The target was a metallophosphoesterase from Paenibacillaceae, or possibly one domain of it: MMISQKEEVYTTVHDQEVVLLDMNQGKYFGLEGAAMALWNELSQGPVTTSAILEKWKTIYDQAEDELNSLLTQSLEELTAKRLVVVDT

The starting binder was a nanobody of 122 residues: QWQLVESGGGLVQAGGSLRLSCTASGFTGDIKKIGWYRQTAGNEREWVAFIRSDGSILYADSVKGRFTISRDNAKNTVYLQMNSLKPEDTAVYYCAALVRPPGAAGLFEYYWGQGTPVTVSS

Backbone model:
């Protein structure tokens, strides 16, 4: 599954927090935890969920099933707010 | 239905002081932090000062030592005491609350007041 950041969403980092401004919705969002980590993985362009999971397995201590759950939940949250695009 | 209502803006001479107030009501999610942003014409909103839910306080470098944020939890009110004001502090000041919706894990939404203008004349 290929995912990417939606266009016209501007990212700012303040004091270890990520703040998003969605110009199309006119809304501001804050990210932390796994949602922030997922967003940052997409900063250089589209990435597959499997590639993100494999990377997370090398840098985090959590078990694979926990990392996959965090990734899935974070993707659902960002998609529900129309902040990411899933390639069909 | 939630609201953030600001007051206390106005015109003041450089070196003067103003106190802004923001009253929050009607929020059903967890408020992670509440405080102030400001905006000048043609620019993005910039954060100024916040109180987090754990009581920790954060100031932008440009206002440290001049501005003081405080909270009265009984009144759901946040104050910004602005001292030693400079013309560069001229902006519309927005009360902002970062709220975690029920059931969300890592995504928060900003809620905004209508803004209170502050003009600092030289």
């Amino acid at each position: 599954m290929m995912i990417s950041q939606k266009e016209e969403v501007y990212t700012t980092v303040h004091d270890q927090e990520v703040v998003l401004l969605d110009m199309n919705q006119g809304k501001y969002f804050g990210l932390e935890g796994a949602a922030m980590a997922l967003w940052n993985e997409l900063s250089q362009g589209p990435v597959t969920t499997s590639a993100i999971l494999e990377k997370w397995k090398t840098i985090y201590d959590q078990a694979e099933d926990e990392l996959n759950s965090l990734l899935t939940q974070s993707l659902e949250e960002l998609t529900a707010k129309r902040l990411v695009v899933v390639d069909t | 239905q939630w609201q953030l209502v600001e007051s206390g803006g106005g015109l003041v001479q450089a070196g003067g002081s103003l106190r802004l107030s923001c009253t929050a009501s009607g929020f059903t999610g967890d408020i992670k932090k509440i405080g102030w942003y400001r905006q000048t014409a043609g620019n993005e909103r910039e954060w100024v000062a916040f109180i987090r839910s754990d009581g920790s306080i954060l100031y932008a470098d440009s206002v440290k030592g001049r501005f003081t944020i405080s909270r009265d939890n009984a009144k759901n009110t946040v104050y910004l005491q602005m001292n030693s004001l400079k013309p560069e502090d001229t902006a519309v000041y927005y009360c902002a609350a970062l709220v975690r919706p029920p059931g969300a894990a890592g995504l928060f939404e900003y809620y905004w007041g209508q803004g209170t203008p502050v003009t600092v004349s030289s």

The site combined strands, including target Tyr28 to Leu31, with a helical flank bearing Glu77 and Lys81. The binder's CDR3 loop lay across both, pairing its backbone with the target's, while its CDR1 lysines met target Glu17 and Glu32. Numbering here is sequential along each chain and follows no antibody scheme.

All the structures and effects we will discuss came from computation, and none from experiment. Each candidate was built on the running best, initially the starting design, and its changes were carried forward only if it ranked higher.

We begin with p.Arg52Ile, in CDR2, where the arginine had only grazed target Asp15. This candidate ranked lower, and it could not be placed reliably on the target. Perhaps a positive charge near that aspartate was useful even without close contact.

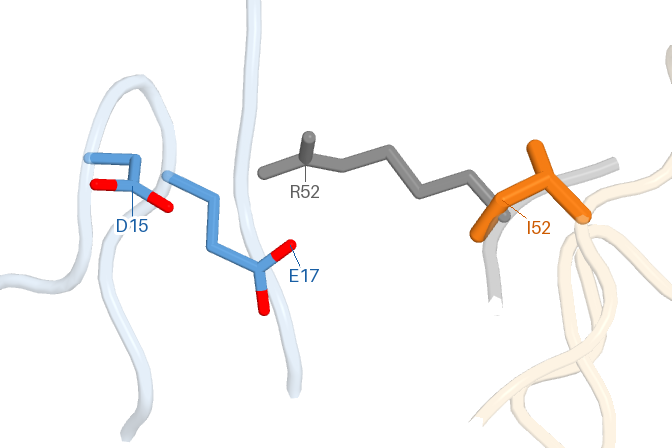
The change p.Arg52Ile, with the old side chain in gray, the new one in orange, and target Asp15 and Glu17 in blue. Each close-up shows one of several predicted models, with close polar atoms joined by dashes; a bond that most other predictions lack is treated as absent in the text.

Next came p.Phe108Arg, in CDR3. The phenylalanine had rested against target Gly30 and Glu32, with a backbone hydrogen bond to Gly30. Predicted binding was reduced. No dependable complex emerged, so the cause was unclear, but a nearby glutamate was evidently not enough to make arginine suitable.

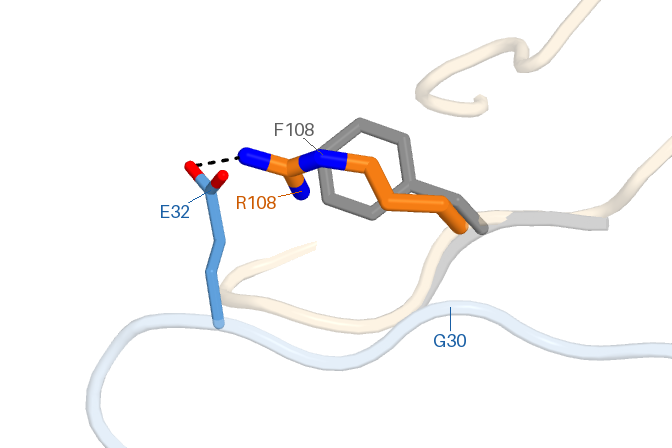
The change p.Phe108Arg beside target Gly30 and Glu32.

The change p.Leu107His replaced a leucine nestled among target Phe29, Leu31, Glu77 and Lys81, its backbone hydrogen-bonded to Glu77. The result was a poorer predicted binder, of uncertain placement. A polar ring plausibly suited this largely hydrophobic niche less well than leucine did.

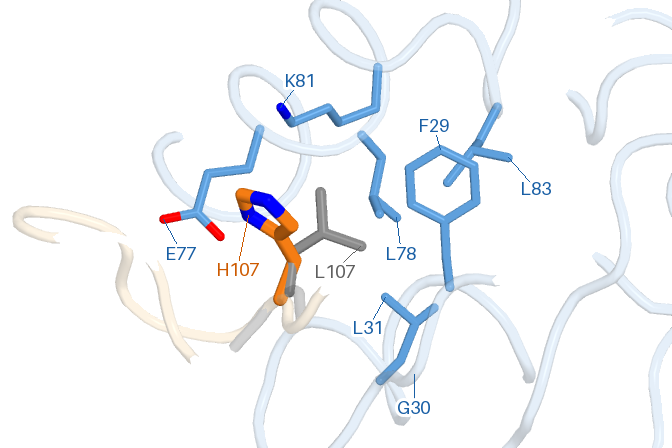
The change p.Leu107His among target Phe29, Leu31, Glu77, Leu78 and Lys81.

In p.Gly29Lys + p.Ala104Pro, the CDR1 glycine had no lasting target contact, and the CDR3 alanine just brushed target Glu77. The pair ranked lower and gave no trustworthy structure. Both changes restricted backbone freedom, but their effects could not be separated.

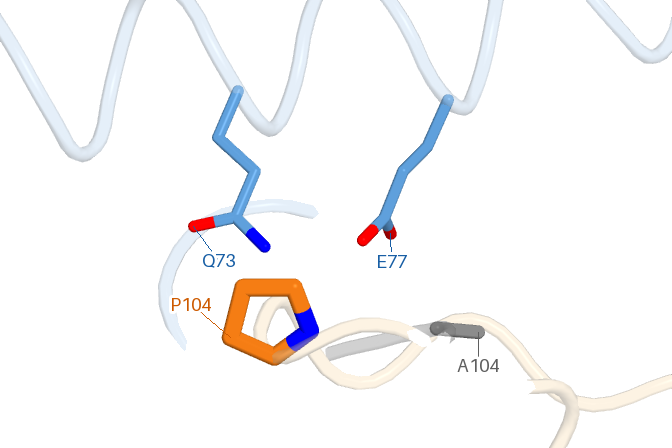
The change p.Ala104Pro near target Gln73 and Glu77, with the variant laid onto the earlier design's pose.

With p.Glu109Met, CDR3 exchanged a glutamate that lay against target Phe29 and formed a salt bridge with Lys81. This was predicted to impair binding. The new contacts were unresolved, but methionine could offer packing without charge, so the missing salt bridge was a likely cause.

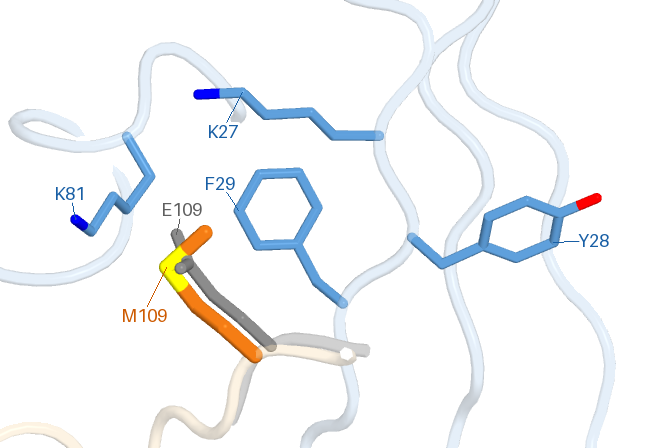
The change p.Glu109Met with target Lys27, Tyr28, Phe29 and Lys81.

The candidate p.Asp30Ser + p.Ala105Pro altered a CDR1 aspartate with no steady partner and a CDR3 alanine whose backbone hydrogen-bonded to target Glu77. It was predicted to bind worse, with no settled orientation. Proline lacks an amide hydrogen and may have broken that bond, although the serine could also have contributed.

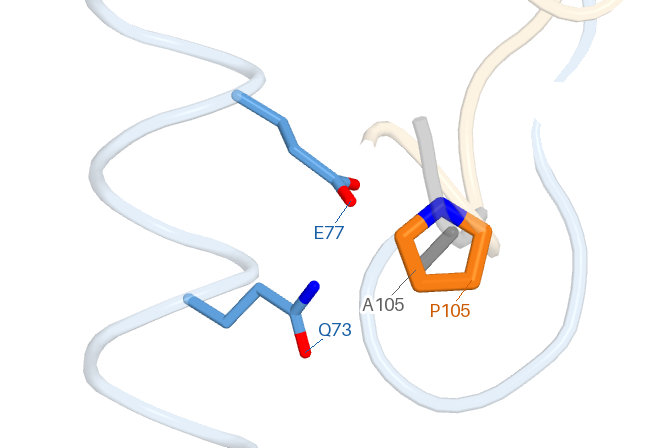
The change p.Ala105Pro beside target Gln73 and Glu77.

Then came p.Leu107Trp + p.Glu109Asp, at two binder residues that both touched target Phe29 and Lys81. Predicted binding was reduced, and the arrangement of the complex was uncertain. Tryptophan may have been too bulky for the niche, or aspartate too short to reach the lysine.

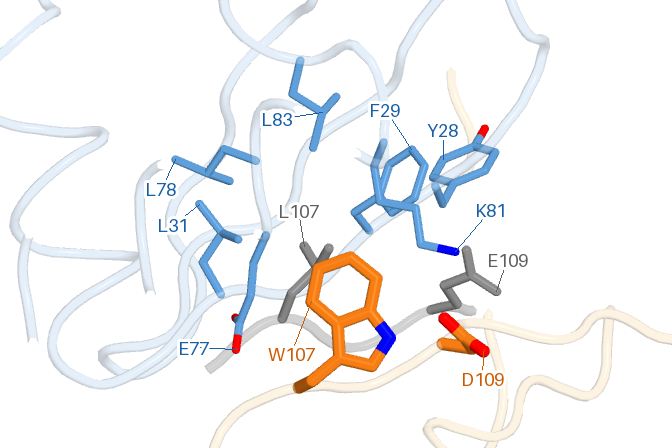
The changes p.Leu107Trp + p.Glu109Asp near target Phe29, Leu31, Glu77 and Lys81, with the variant laid onto the earlier design's pose.

In p.Lys32Tyr + p.Leu107Trp, the same leucine changed along with a CDR1 lysine that formed a salt bridge with target Glu32. This candidate ranked lower. Without a reliable structure, lost charge pairing and crowding by tryptophan both remained possible explanations.

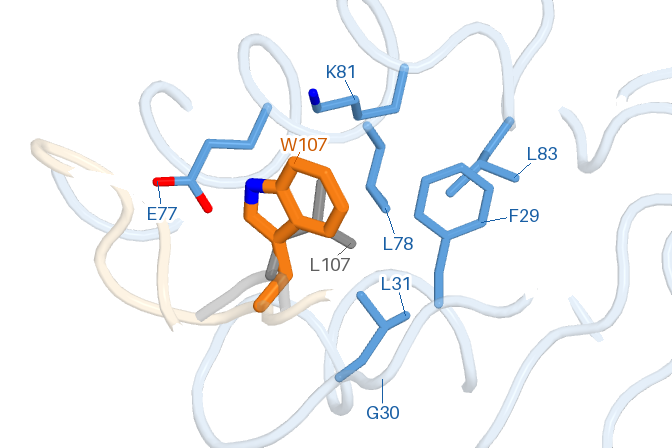
The change p.Leu107Trp among target Phe29, Leu31, Glu77, Leu78 and Lys81.

The pair p.Leu107Phe + p.Glu109Trp put aromatic rings in place of the leucine and glutamate that met target Phe29 and Lys81. It made a poorer predicted binder, whose contacts could not be assigned. The rings may have needed more room than was available, and neither could replace the salt bridge.

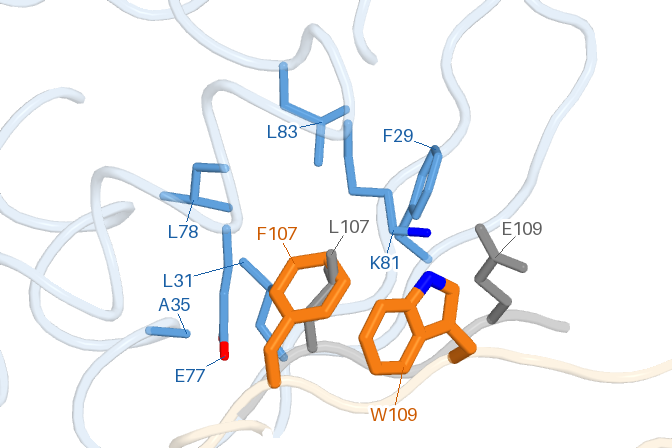
The changes p.Leu107Phe + p.Glu109Trp with target Phe29, Leu31, Glu77 and Lys81.

Elsewhere in CDR3 came p.Leu98Asp + p.Tyr110Phe. The leucine had skimmed target Glu17 and Gly30, while the tyrosine lay on Val19, Tyr28 and Phe29, pairing backbones with Tyr28. The changes were predicted to impair binding and left the placement in doubt. Aspartate might have repelled target Glu17, or the tyrosine hydroxyl might have mattered.

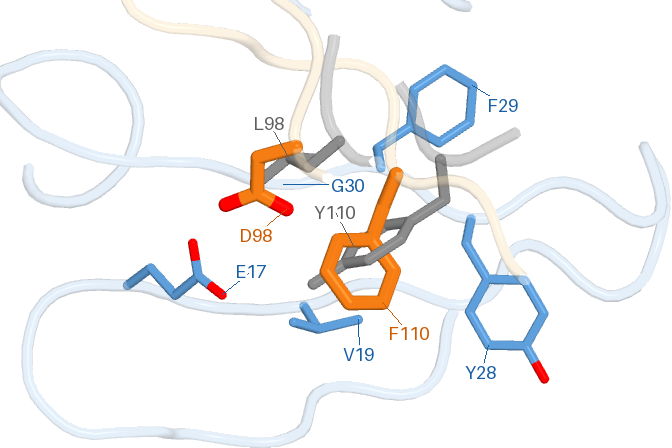
The changes p.Leu98Asp + p.Tyr110Phe with target Glu17, Val19, Tyr28, Phe29 and Gly30.

The candidate p.Gly106Glu + p.Tyr110Arg replaced that same tyrosine and a CDR3 glycine whose backbone bonded to target Glu32 and Glu77. It ranked lower, and no convincing complex was found. An added acid between two glutamates was plausibly unfavorable, as was giving up the aromatic ring.

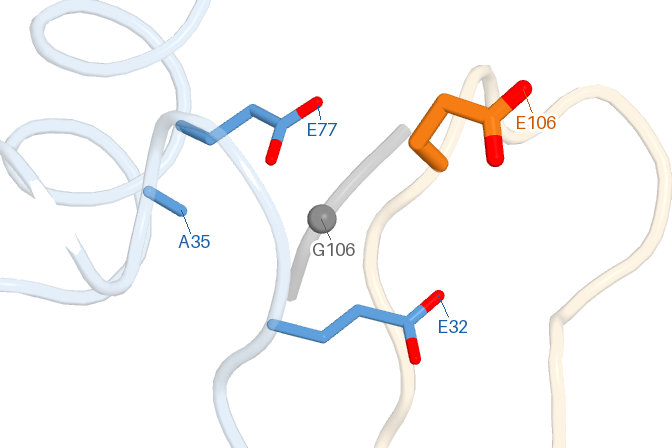
The change p.Gly106Glu near target Glu32, Ala35 and Glu77, with the variant laid onto the earlier design's pose.

In p.Ile57Thr + p.Pro101Glu, neither the CDR2 isoleucine nor the CDR3 proline had made steady contact with the target. Predicted binding was improved, and this became the running best. Binder Thr57 still had no partner, while Glu101 lightly touched target Lys81. Charge attraction or a more flexible loop may have helped, but the contact was slight and neither change was tested alone.

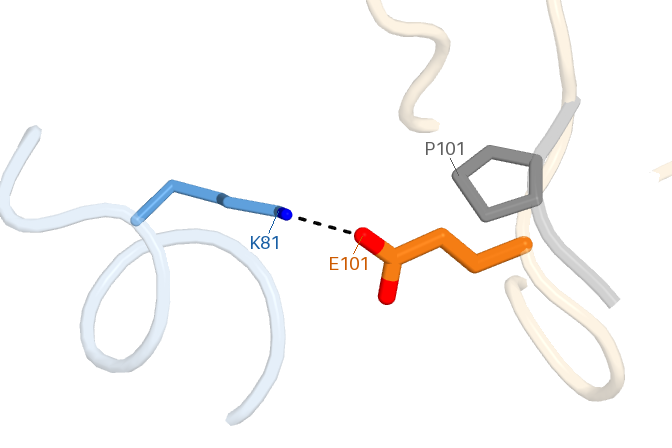
The change p.Pro101Glu beside target Lys81.

On that background came p.Ala104Pro, where the alanine had only brushed target Gln73 and Glu77. This candidate ranked higher and was kept. The proline settled against target Leu70 and Gln73, binder Ala105 gained backbone hydrogen bonds to target Ala34 and Ala35, and binder Glu101 now packed against target Lys81. Proline may have held the loop in a shape that fitted these helices. Its earlier failure could thus have reflected either the accompanying p.Gly29Lys or the different background.

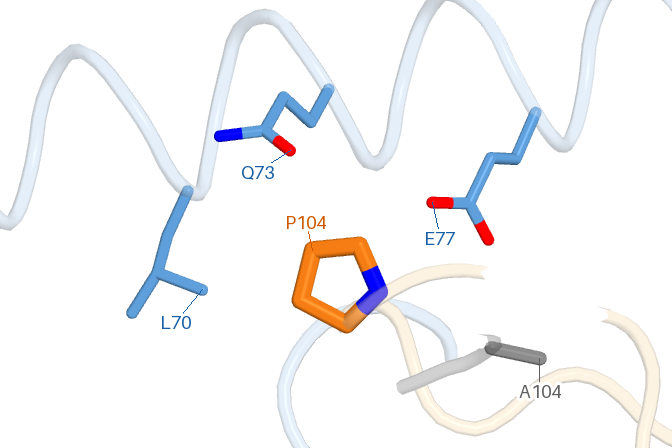
The change p.Ala104Pro with target Leu70, Gln73 and Glu77, the old binder laid onto the new pose.

Next was p.Gly103Leu + p.Leu107Arg, both in CDR3. The glycine had grazed target Glu77, and the leucine now sat against Phe29, Glu77 and Leu78. The candidate was predicted to bind far worse and had no credible placement. Burying a charge in the leucine's niche was a likely cost, though the loop may also have needed glycine's flexibility.

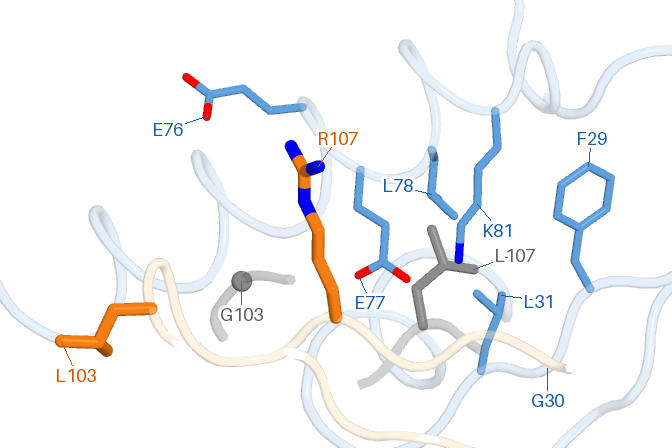
The changes p.Gly103Leu + p.Leu107Arg with target Phe29, Leu31, Glu77, Leu78 and Lys81.

With p.Lys33Arg + p.Leu98Asn, the changes fell on a CDR1 lysine salt-bridged to target Glu17 and a leucine at the edge of contact with target Gly30. Predicted binding was greatly reduced, and the new contacts could not be read. Keeping the positive charge did not protect this pair, so lysine's shape may have mattered, or the leucine may have supported CDR3.

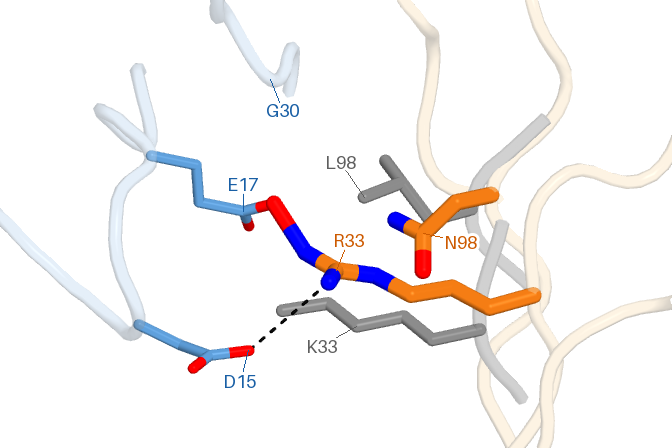
The changes p.Lys33Arg + p.Leu98Asn with target Asp15, Glu17 and Gly30.

The pair p.Leu98Gly + p.Glu101Thr replaced that leucine and the glutamate that by now packed against target Lys81 and formed a salt bridge with it. It ranked lower. Binder Gly98 made no steady contact, and Thr101 only skimmed target Glu77 and Lys81. Binder Lys33 gained a salt bridge to target Glu32, and binder Phe108 gained packing on target Glu17. These apparently did not make up for the lost bridge, the lost leucine, or both.

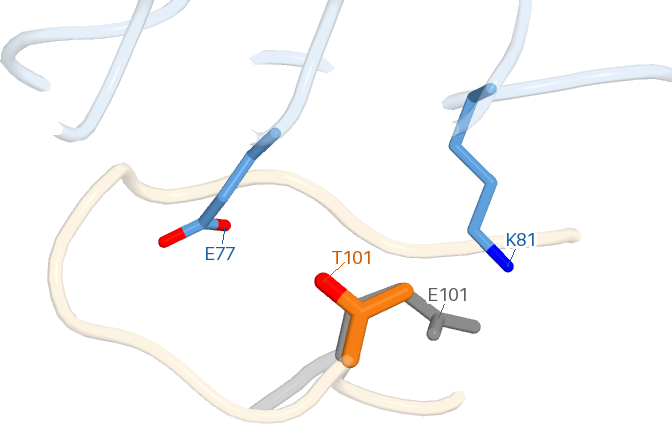
The change p.Glu101Thr beside target Glu77 and Lys81.

In p.Lys33His + p.Arg100Tyr, both old residues had formed salt bridges, the lysine with target Glu17 and the CDR3 arginine with target Glu32. This was a far poorer predicted binder, with no dependable structure. Removing two positive charges facing an acidic surface was the probable reason, though their shares were unknown.

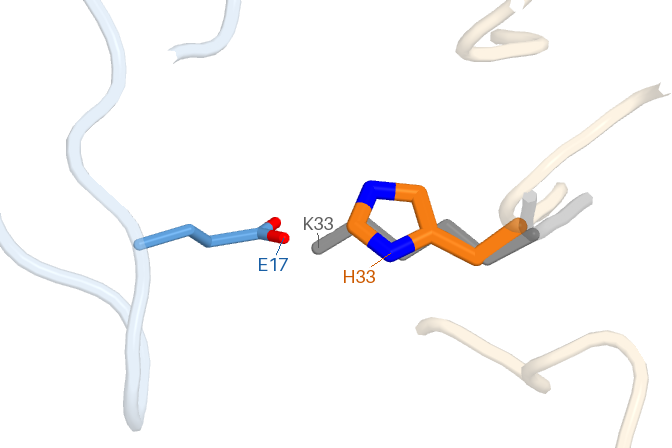
The change p.Lys33His beside target Glu17.

Then came p.Leu58Ile + p.Phe108Ser. The CDR2 leucine had rested on target Asp15, and the phenylalanine on Gly30 and Glu32, with its backbone bonded to Gly30. The candidate ranked far higher and became the running best. Binder Ile58 kept the Asp15 contact, and Ser108 kept the backbone bond while losing the ring's packing. These contacts did not explain so large a gain. A small side chain may have let the backbones pair more comfortably, which would also fit arginine's failure here, but the isoleucine could have contributed too.

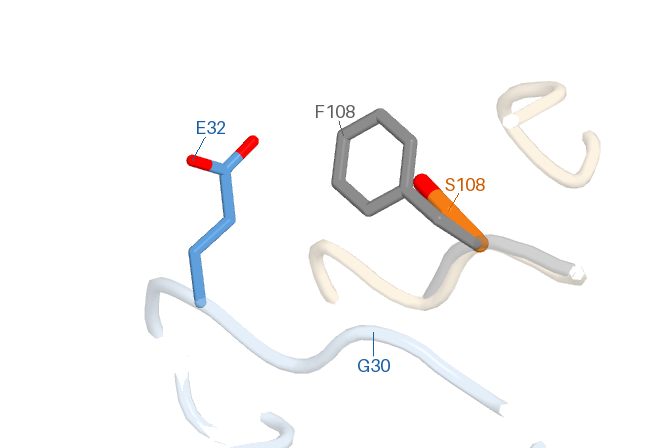
The change p.Phe108Ser beside target Gly30 and Glu32.

That candidate was the best overall. It carried p.Ile57Thr + p.Leu58Ile + p.Pro101Glu + p.Ala104Pro + p.Phe108Ser, ranked far higher than the start, and had a confidently predicted interface.

Its sequence was: QWQLVESGGGLVQAGGSLRLSCTASGFTGDIKKIGWYRQTAGNEREWVAFIRSDGSTIYADSVKGRFTISRDNAKNTVYLQMNSLKPEDTAVYYCAALVREPGPAGLSEYYWGQGTPVTVSS

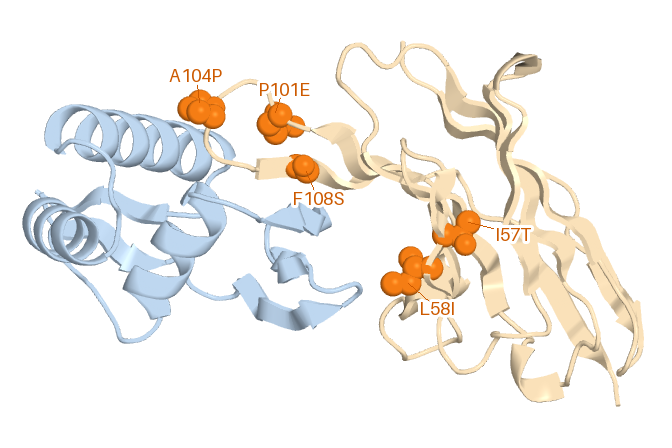
The whole final complex, with the target in pale blue, the binder in pale orange, and side chains that differ from the start as orange spheres.

So what did this target want? The predictions favored a CDR3 anchored through its backbone, with binder Ala105 bonded to target Ala34 and Ala35, and binder Gly106, Ser108 and Tyr110 bonded to target Glu32, Gly30 and Tyr28, respectively. Along that loop they favored proline at 104 against the helix, leucine at 107 in the hydrophobic niche, and a small serine at 108, tested only together with isoleucine at 58. In the binder's framework, Tyr37 and Trp47 met target His14, and Trp112 lay on target Tyr28.

They also favored matching charges. Binder Lys32, Lys33, Arg52 and Arg100 faced the target's acidic Asp15, Glu17 and Glu32, while binder Glu101 and Glu109 paired with target Lys81, and Glu109 also reached target Lys27.

The predictions argued most directly against isoleucine at binder position 52, histidine at 107, arginine at 108 and methionine at 109. With the weaker evidence of paired changes, they also favored keeping binder Lys33, Leu98 and Tyr110, and avoiding proline at 105, an acid at 106, and anything bulky or charged at 107.